User: The target is acyl carrier protein.

Target sequence: MDKLKAIFAEVLDIDIEDVKDSTERDVIDEWDSFSHLMLINELENRLKIKFTMDEVESIKTFKDLEKTVSKKC

Starting minibinder: SRPPTKPQLLALLSLIFSLIAGVPDEEEALRKVDASFDLFRQRLKRLRALGIEYEDVRGEIEDAADEEFSPGQAKVKQAALAKVAEAQ

Computed backbone of the complex, before any changes:
């Protein structure tokens, strides 16, 4: 949890204190389609996990990301 | 946020190939290739903003596809490469 939130905030260049479960892709400017793929790439590299295309497409909120990453760790 | 670098942009193209290569059904994989046109176009556009044309990185893109797709996925690989070339 804390590690994921830290990576998320670092990649998106936002304050970790601003990251909420409801933080939503394509709502905040910092999390758009480009930065989403950067985030996925970074998480795969740092956490040694792989995402599927369906997972990448379906992650909309930070909570979605957390649930998906939890399944793979 | 920092502007993307050339290595980052190429890594993202490689990621798109990897995601498509992970789709087990060939017909679905081919549909995902078609759906990836805008993703490919966005990445090539950002490379052009750095002064890098498709022709400058074509070999690197082809190498990435060779790495991510298995020999048994040649049809999907060639479709993905054609889509990138179309998206430039």
């Amino acid at each position: 949890m804390d590690k994921l939130k830290a990576i998320f905030a670092e990649v998106l260049d936002i304050d970790i204190e601003d990251v909420k479960d409801s933080t939503e892709r394509d709502v905040i400017d910092e999390w758009d389609s480009f930065s989403h793929l950067m985030l996925i790439n970074e998480l795969e590299n740092r956490l040694k996990i792989k995402f599927t295309m369906d997972e990448v497409e379906s992650i909309k909120t930070f909570k979605d990301l957390e649930k998906t990453v939890s399944k793979k760790c | 946020s920092r502007p993307p670098t050339k290595p980052q942009l190429l890594a993202l193209l490689s990621l798109i190939f990897s995601l498509i290569a992970g789709v087990p059904d060939e017909e679905e994989a081919l549909r995902k290739v078609d759906a990836s046109f805008d993703l490919f176009r966005q990445r090539l556009k950002r490379l052009r903003a750095l002064g890098i044309e498709y022709e400058d990185v074509r070999g690197e893109i082809e190498d990435a596809a060779d790495e991510e797709f298995s020999p048994g996925q040649a049809k999907v690989k060639q479709a993905a490469l054609a889509k990138v070339a179309e998206a430039q």

All structures and binding outcomes here are computed predictions rather than measurements. What does the binder edit L19V do?

Model: It reduces predicted binding. In the binder's first helix, L19 rests against target T52, M53 and V56. With valine, the binder adopts another pose, in which position 19 meets target S33, F34 and L37. Leucine's size and shape may help hold the original placement. The starting design remains the incumbent, the best so far.

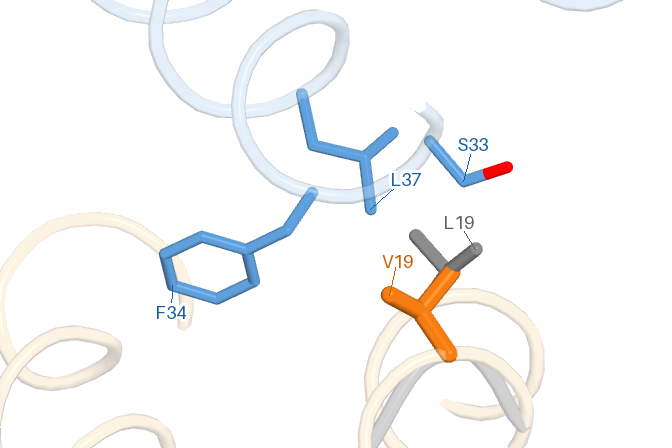
L19V near target S33, F34 and L37, with the old binder laid onto the new pose, the old side chain gray, the new one orange and target residues blue. Throughout, dashed lines are the polar contacts of just the one model drawn; a bond that most other predictions lack is treated as absent in the text.

User: What about R46L, in the second helix?

Model: That ranks far worse. R46 lies against target F34, whereas with leucine the model cannot place the binder reliably. The edit is dropped.

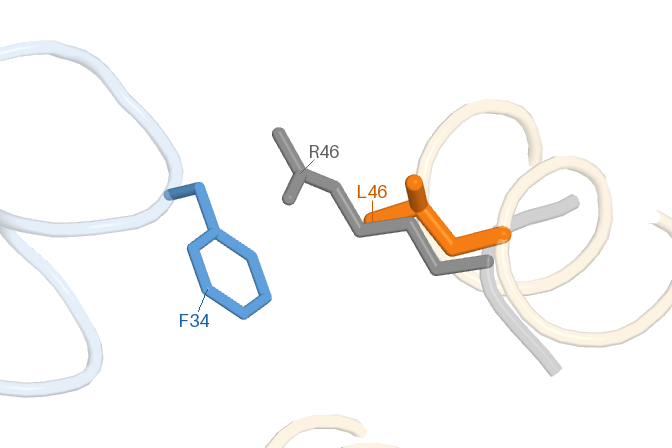
R46L beside target F34.

User: And R46V?

Model: Predicted binding is essentially unchanged, so the incumbent stays. Valine gives up the contact with target F34 and finds no lasting replacement. That contact therefore seems dispensable, and its loss cannot explain the leucine result.

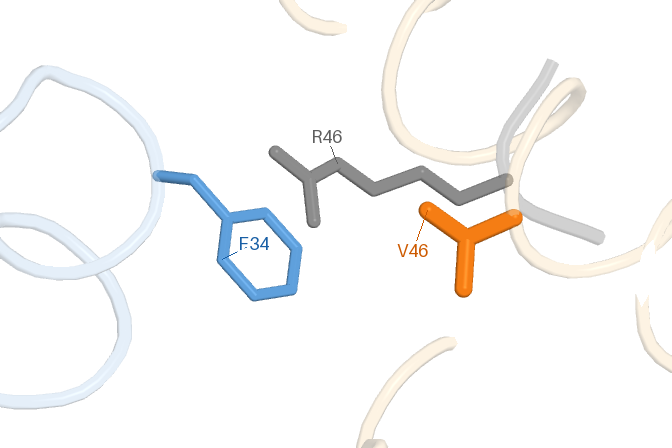
R46V beside target F34.

User: How does I16V fare?

Model: It scores below the incumbent. I16, in the first helix, sits against target L37, which valine only grazes. Removing one carbon probably loosens this hydrophobic fit, and isoleucine is retained.

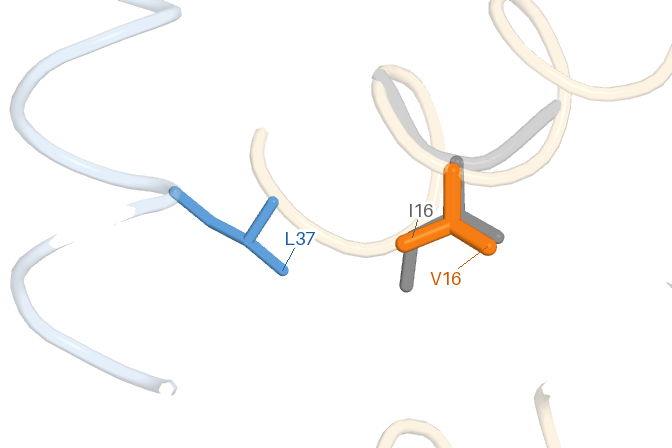
I16V with target L37.

User: What happens with I20N?

Model: By the model, it is less likely to bind and is set aside. Both side chains merely brush target M53 from the first helix, so the contacts do not explain the result. Asparagine's weaker preference for helices might contribute.

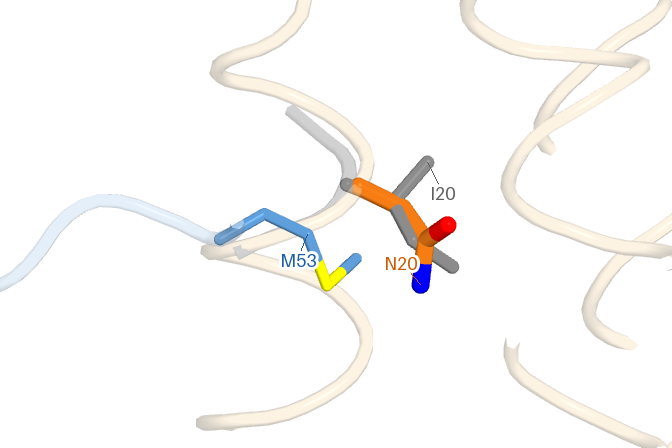
I20N near target M53.

User: What does P4A do in the opening loop?

Model: It ranks worse, so proline stays. Alanine still touches target F34, as proline does, but binder L19 loses target T52. Proline's rigid ring may help position the binder beyond its own contact.

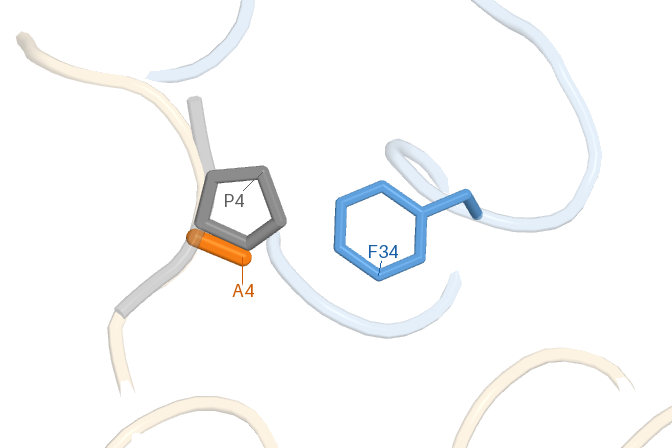
P4A alongside target F34.

User: How about S18R?

Model: Predicted binding is improved. Serine at this first-helix position has no consistent partner. Arginine forms a salt bridge with target E44, hydrogen-bonds to the backbone of target F51 and lies along target K50. Its reach and polar bonds plausibly outweigh repulsion from that lysine. Elsewhere, binder V23 and K32 gain packing against target M53 and E57 respectively, while binder L9 loses target F34 and binder L15 loses target L37. This design becomes the incumbent.

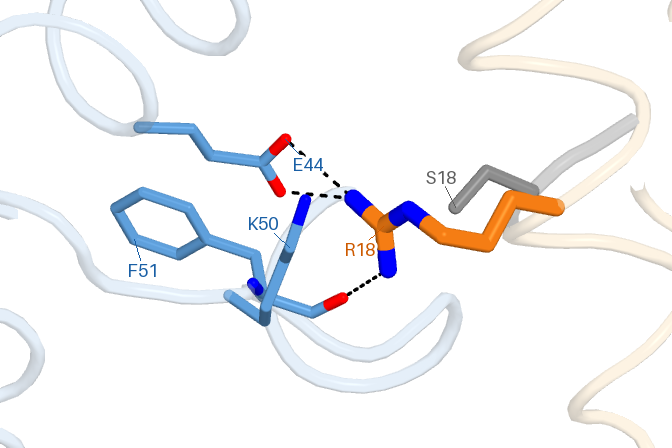
S18R with target E44, K50 and F51.

User: What does A11G do to that design?

Model: It ranks about level and is not adopted. A11, in the first helix, only skims target N41, and glycine makes no stable contact. Binder S1 gains a backbone hydrogen bond to target D13, while binder K32 loses its packing against target E57. The methyl group appears to matter little.

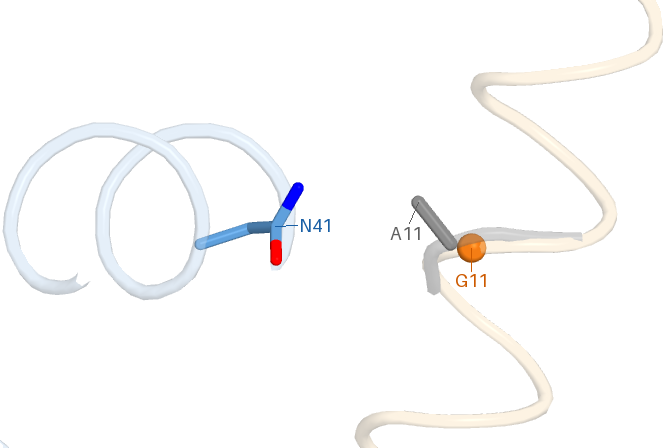
A11G near target N41.

User: How does the L15Y step turn out?

Model: It scores far below the incumbent. L15 nestles against target I40 and N41 from the first helix. Tyrosine keeps both and adds packing and a hydrogen bond with target E44. Binder L9 also regains target F34, and binder K32 forms a salt bridge with target D54. However, binder R18 loses its hydrogen bond to target F51, and binder L19 and V23 lose target T52 and M53 respectively. The bulky ring probably disturbs its neighbors' fit.

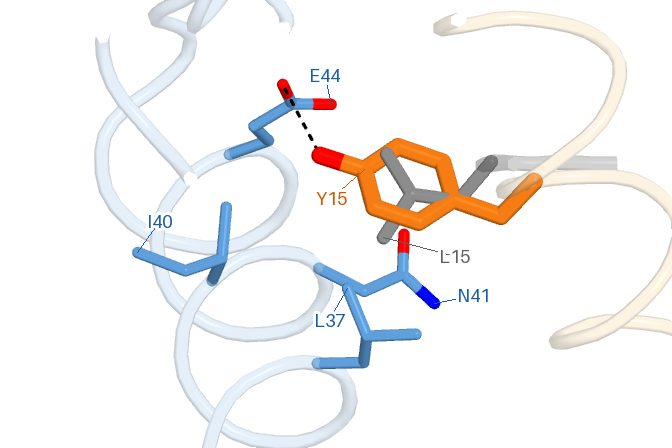
L15Y among target L37, I40, N41 and E44.

User: And L15D?

Model: Predicted binding is sharply reduced. Where leucine meets target I40 and N41, aspartate leaves the model without a dependable pose. A short, charged side chain likely suits this partly hydrophobic spot poorly, especially near acidic target E44.

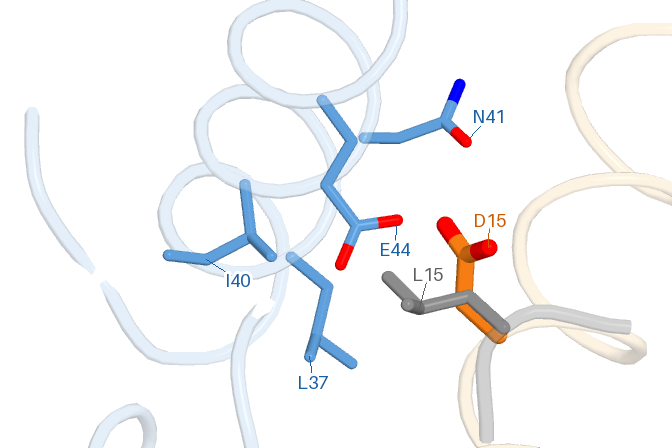
L15D laid onto the incumbent's pose, with target L37, I40, N41 and E44.

User: What about F37L, in the binder's second helix?

Model: It ranks better and joins S18R in the incumbent. Neither phenylalanine nor leucine touches the target consistently, so the contacts offer no explanation. An effect on the binder's internal packing is one possibility.

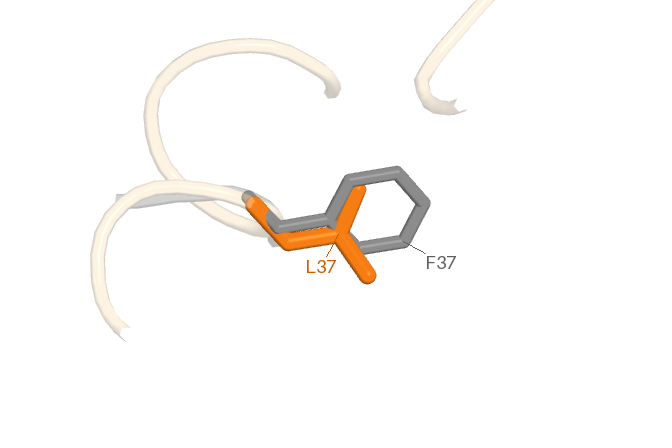
F37L, with no target residue close enough to draw.

User: What comes of L19W?

Model: The model makes this design much less likely to bind. Leucine fits against target T52, M53 and V56, but tryptophan yields no trustworthy placement. Since the smaller valine also ranks worse, the site seems to need a particular shape as well as hydrophobicity. L19 stays.

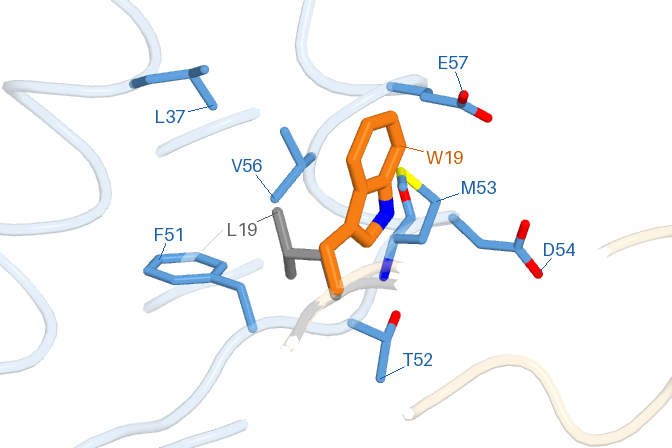
L19W laid onto the incumbent's pose, with target residues including T52, M53 and V56.

User: How does L15F compare?

Model: It ranks far worse than the incumbent. Phenylalanine retains leucine's contacts with target I40 and N41 and adds target L37. Yet binder L12 loses target N41, binder L19 loses target T52, and binder R18 loses its hydrogen bond to target F51. Tyrosine shares those last two losses, suggesting that an aromatic ring here gains local contact at the expense of the wider interface.

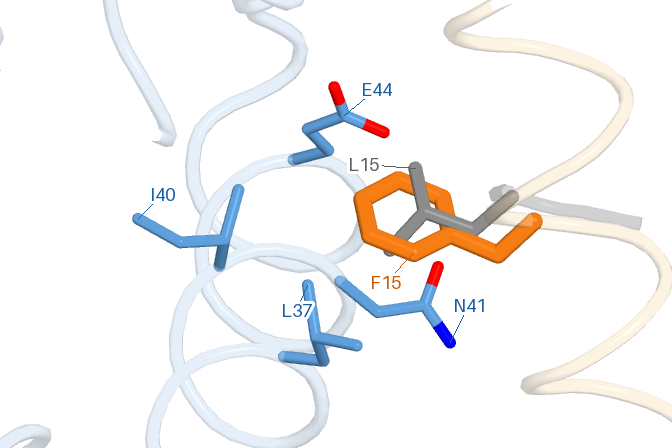
L15F among target L37, I40, N41 and E44.

User: What is the effect of Q8E?

Model: Predicted binding is reduced, so glutamine stays. Q8, early in the first helix, has no regular partner. Glutamate lightly touches target M38, and binder L39 picks up target F34. The added negative charge may be unwelcome near target E42, though the contacts do not establish this.

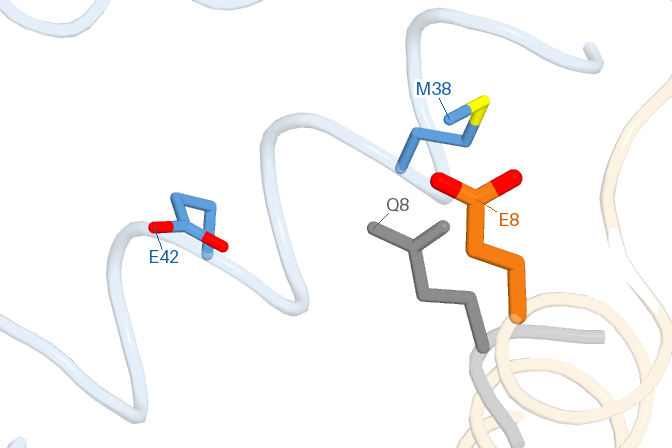
Q8E with target M38 and E42.

User: And R43I?

Model: It scores far above the incumbent and is carried forward. R43 leans on target F34 from the second helix, while isoleucine only grazes target F34 and L37. Binder Q42 gains contact with target F34, and binder L39 loses target L37. Removing a long, charged side chain beside this hydrophobic patch may help, but these modest contact changes do not account for so large an effect.

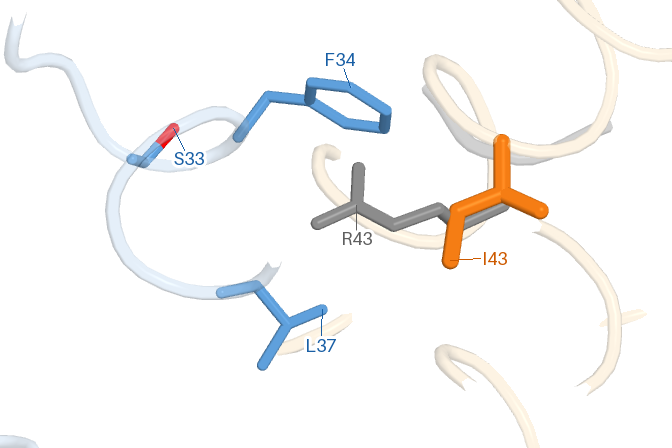
R43I near target S33, F34 and L37.

User: What does V23M do, in the loop after the first helix?

Model: It leaves predicted binding about the same, and valine is kept. Either side chain contacts target M53, apparently supplying enough hydrophobic surface. Binder L39 gains target L37 as binder L15 loses it. Binder R18 stops lying along target K50, and binder E28 is no longer close to the like-charged target D54.

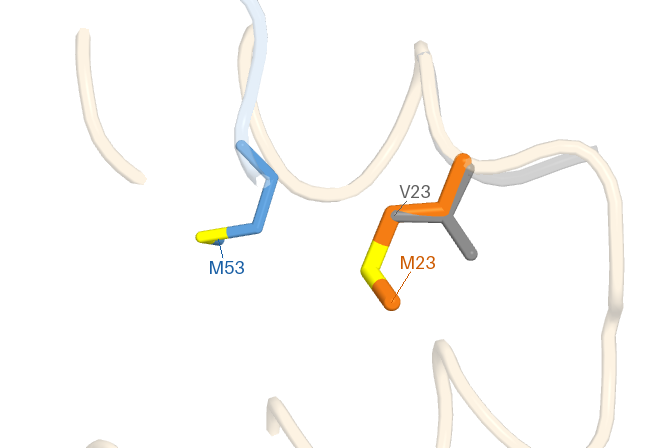
V23M beside target M53.

User: How does the L39A step go?

Model: The ranking hardly moves, so the incumbent stands. L39, in the second helix, contacts target S33. Alanine just brushes target L37, which binder L15 no longer engages. The larger side chain seems to add little here.

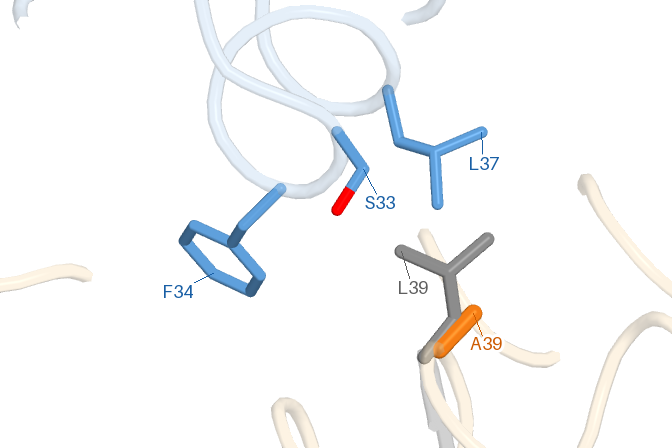
L39A with target S33, F34 and L37.

User: Which design is best overall?

Model: S18R+F37L+R43I, which ranks far better than the start and has a confidently predicted interface.

Final sequence: SRPPTKPQLLALLSLIFRLIAGVPDEEEALRKVDASLDLFRQILKRLRALGIEYEDVRGEIEDAADEEFSPGQAKVKQAALAKVAEAQ

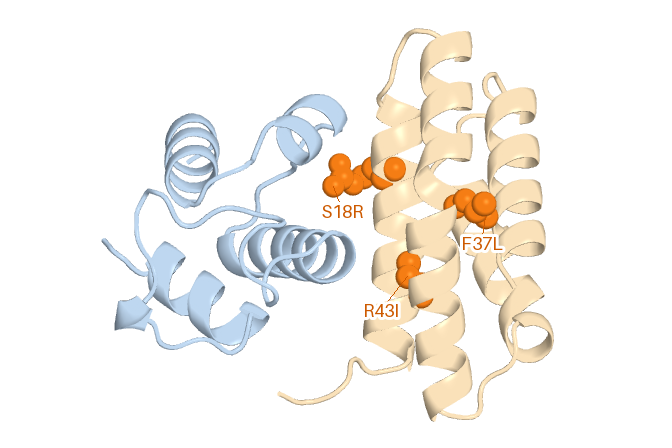
The final complex, with the target pale blue, the binder pale orange and the side chains of S18R+F37L+R43I as orange spheres.

User: What does this target want from a binder?

Model: The predictions favor a helix with a closely fitted aliphatic face. Binder L12, L15 and I16 cover the target patch of F34, L37, M38, I40 and N41, with binder P4 and L9 also on target F34. Binder L19 meets target T52, M53 and V56, and binder V23 adds contact with that methionine.

Beside this face, they favor a long, positive side chain at binder position 18, reaching target E44 and the F51 backbone. Binder K32 pairs with target E57, though no edit tests it. Leucine at binder position 37 and isoleucine at 43 are also preferred, for less clear reasons, while positions 11, 23 and 39 tolerate the edits tried.

In the binder, the predictions argue against aromatic rings or aspartate at 15, valine or tryptophan at 19, and shortening I16, as well as P4A, Q8E, I20N and R46L. They favor preserving the fit of the whole interface over adding contacts at a single position.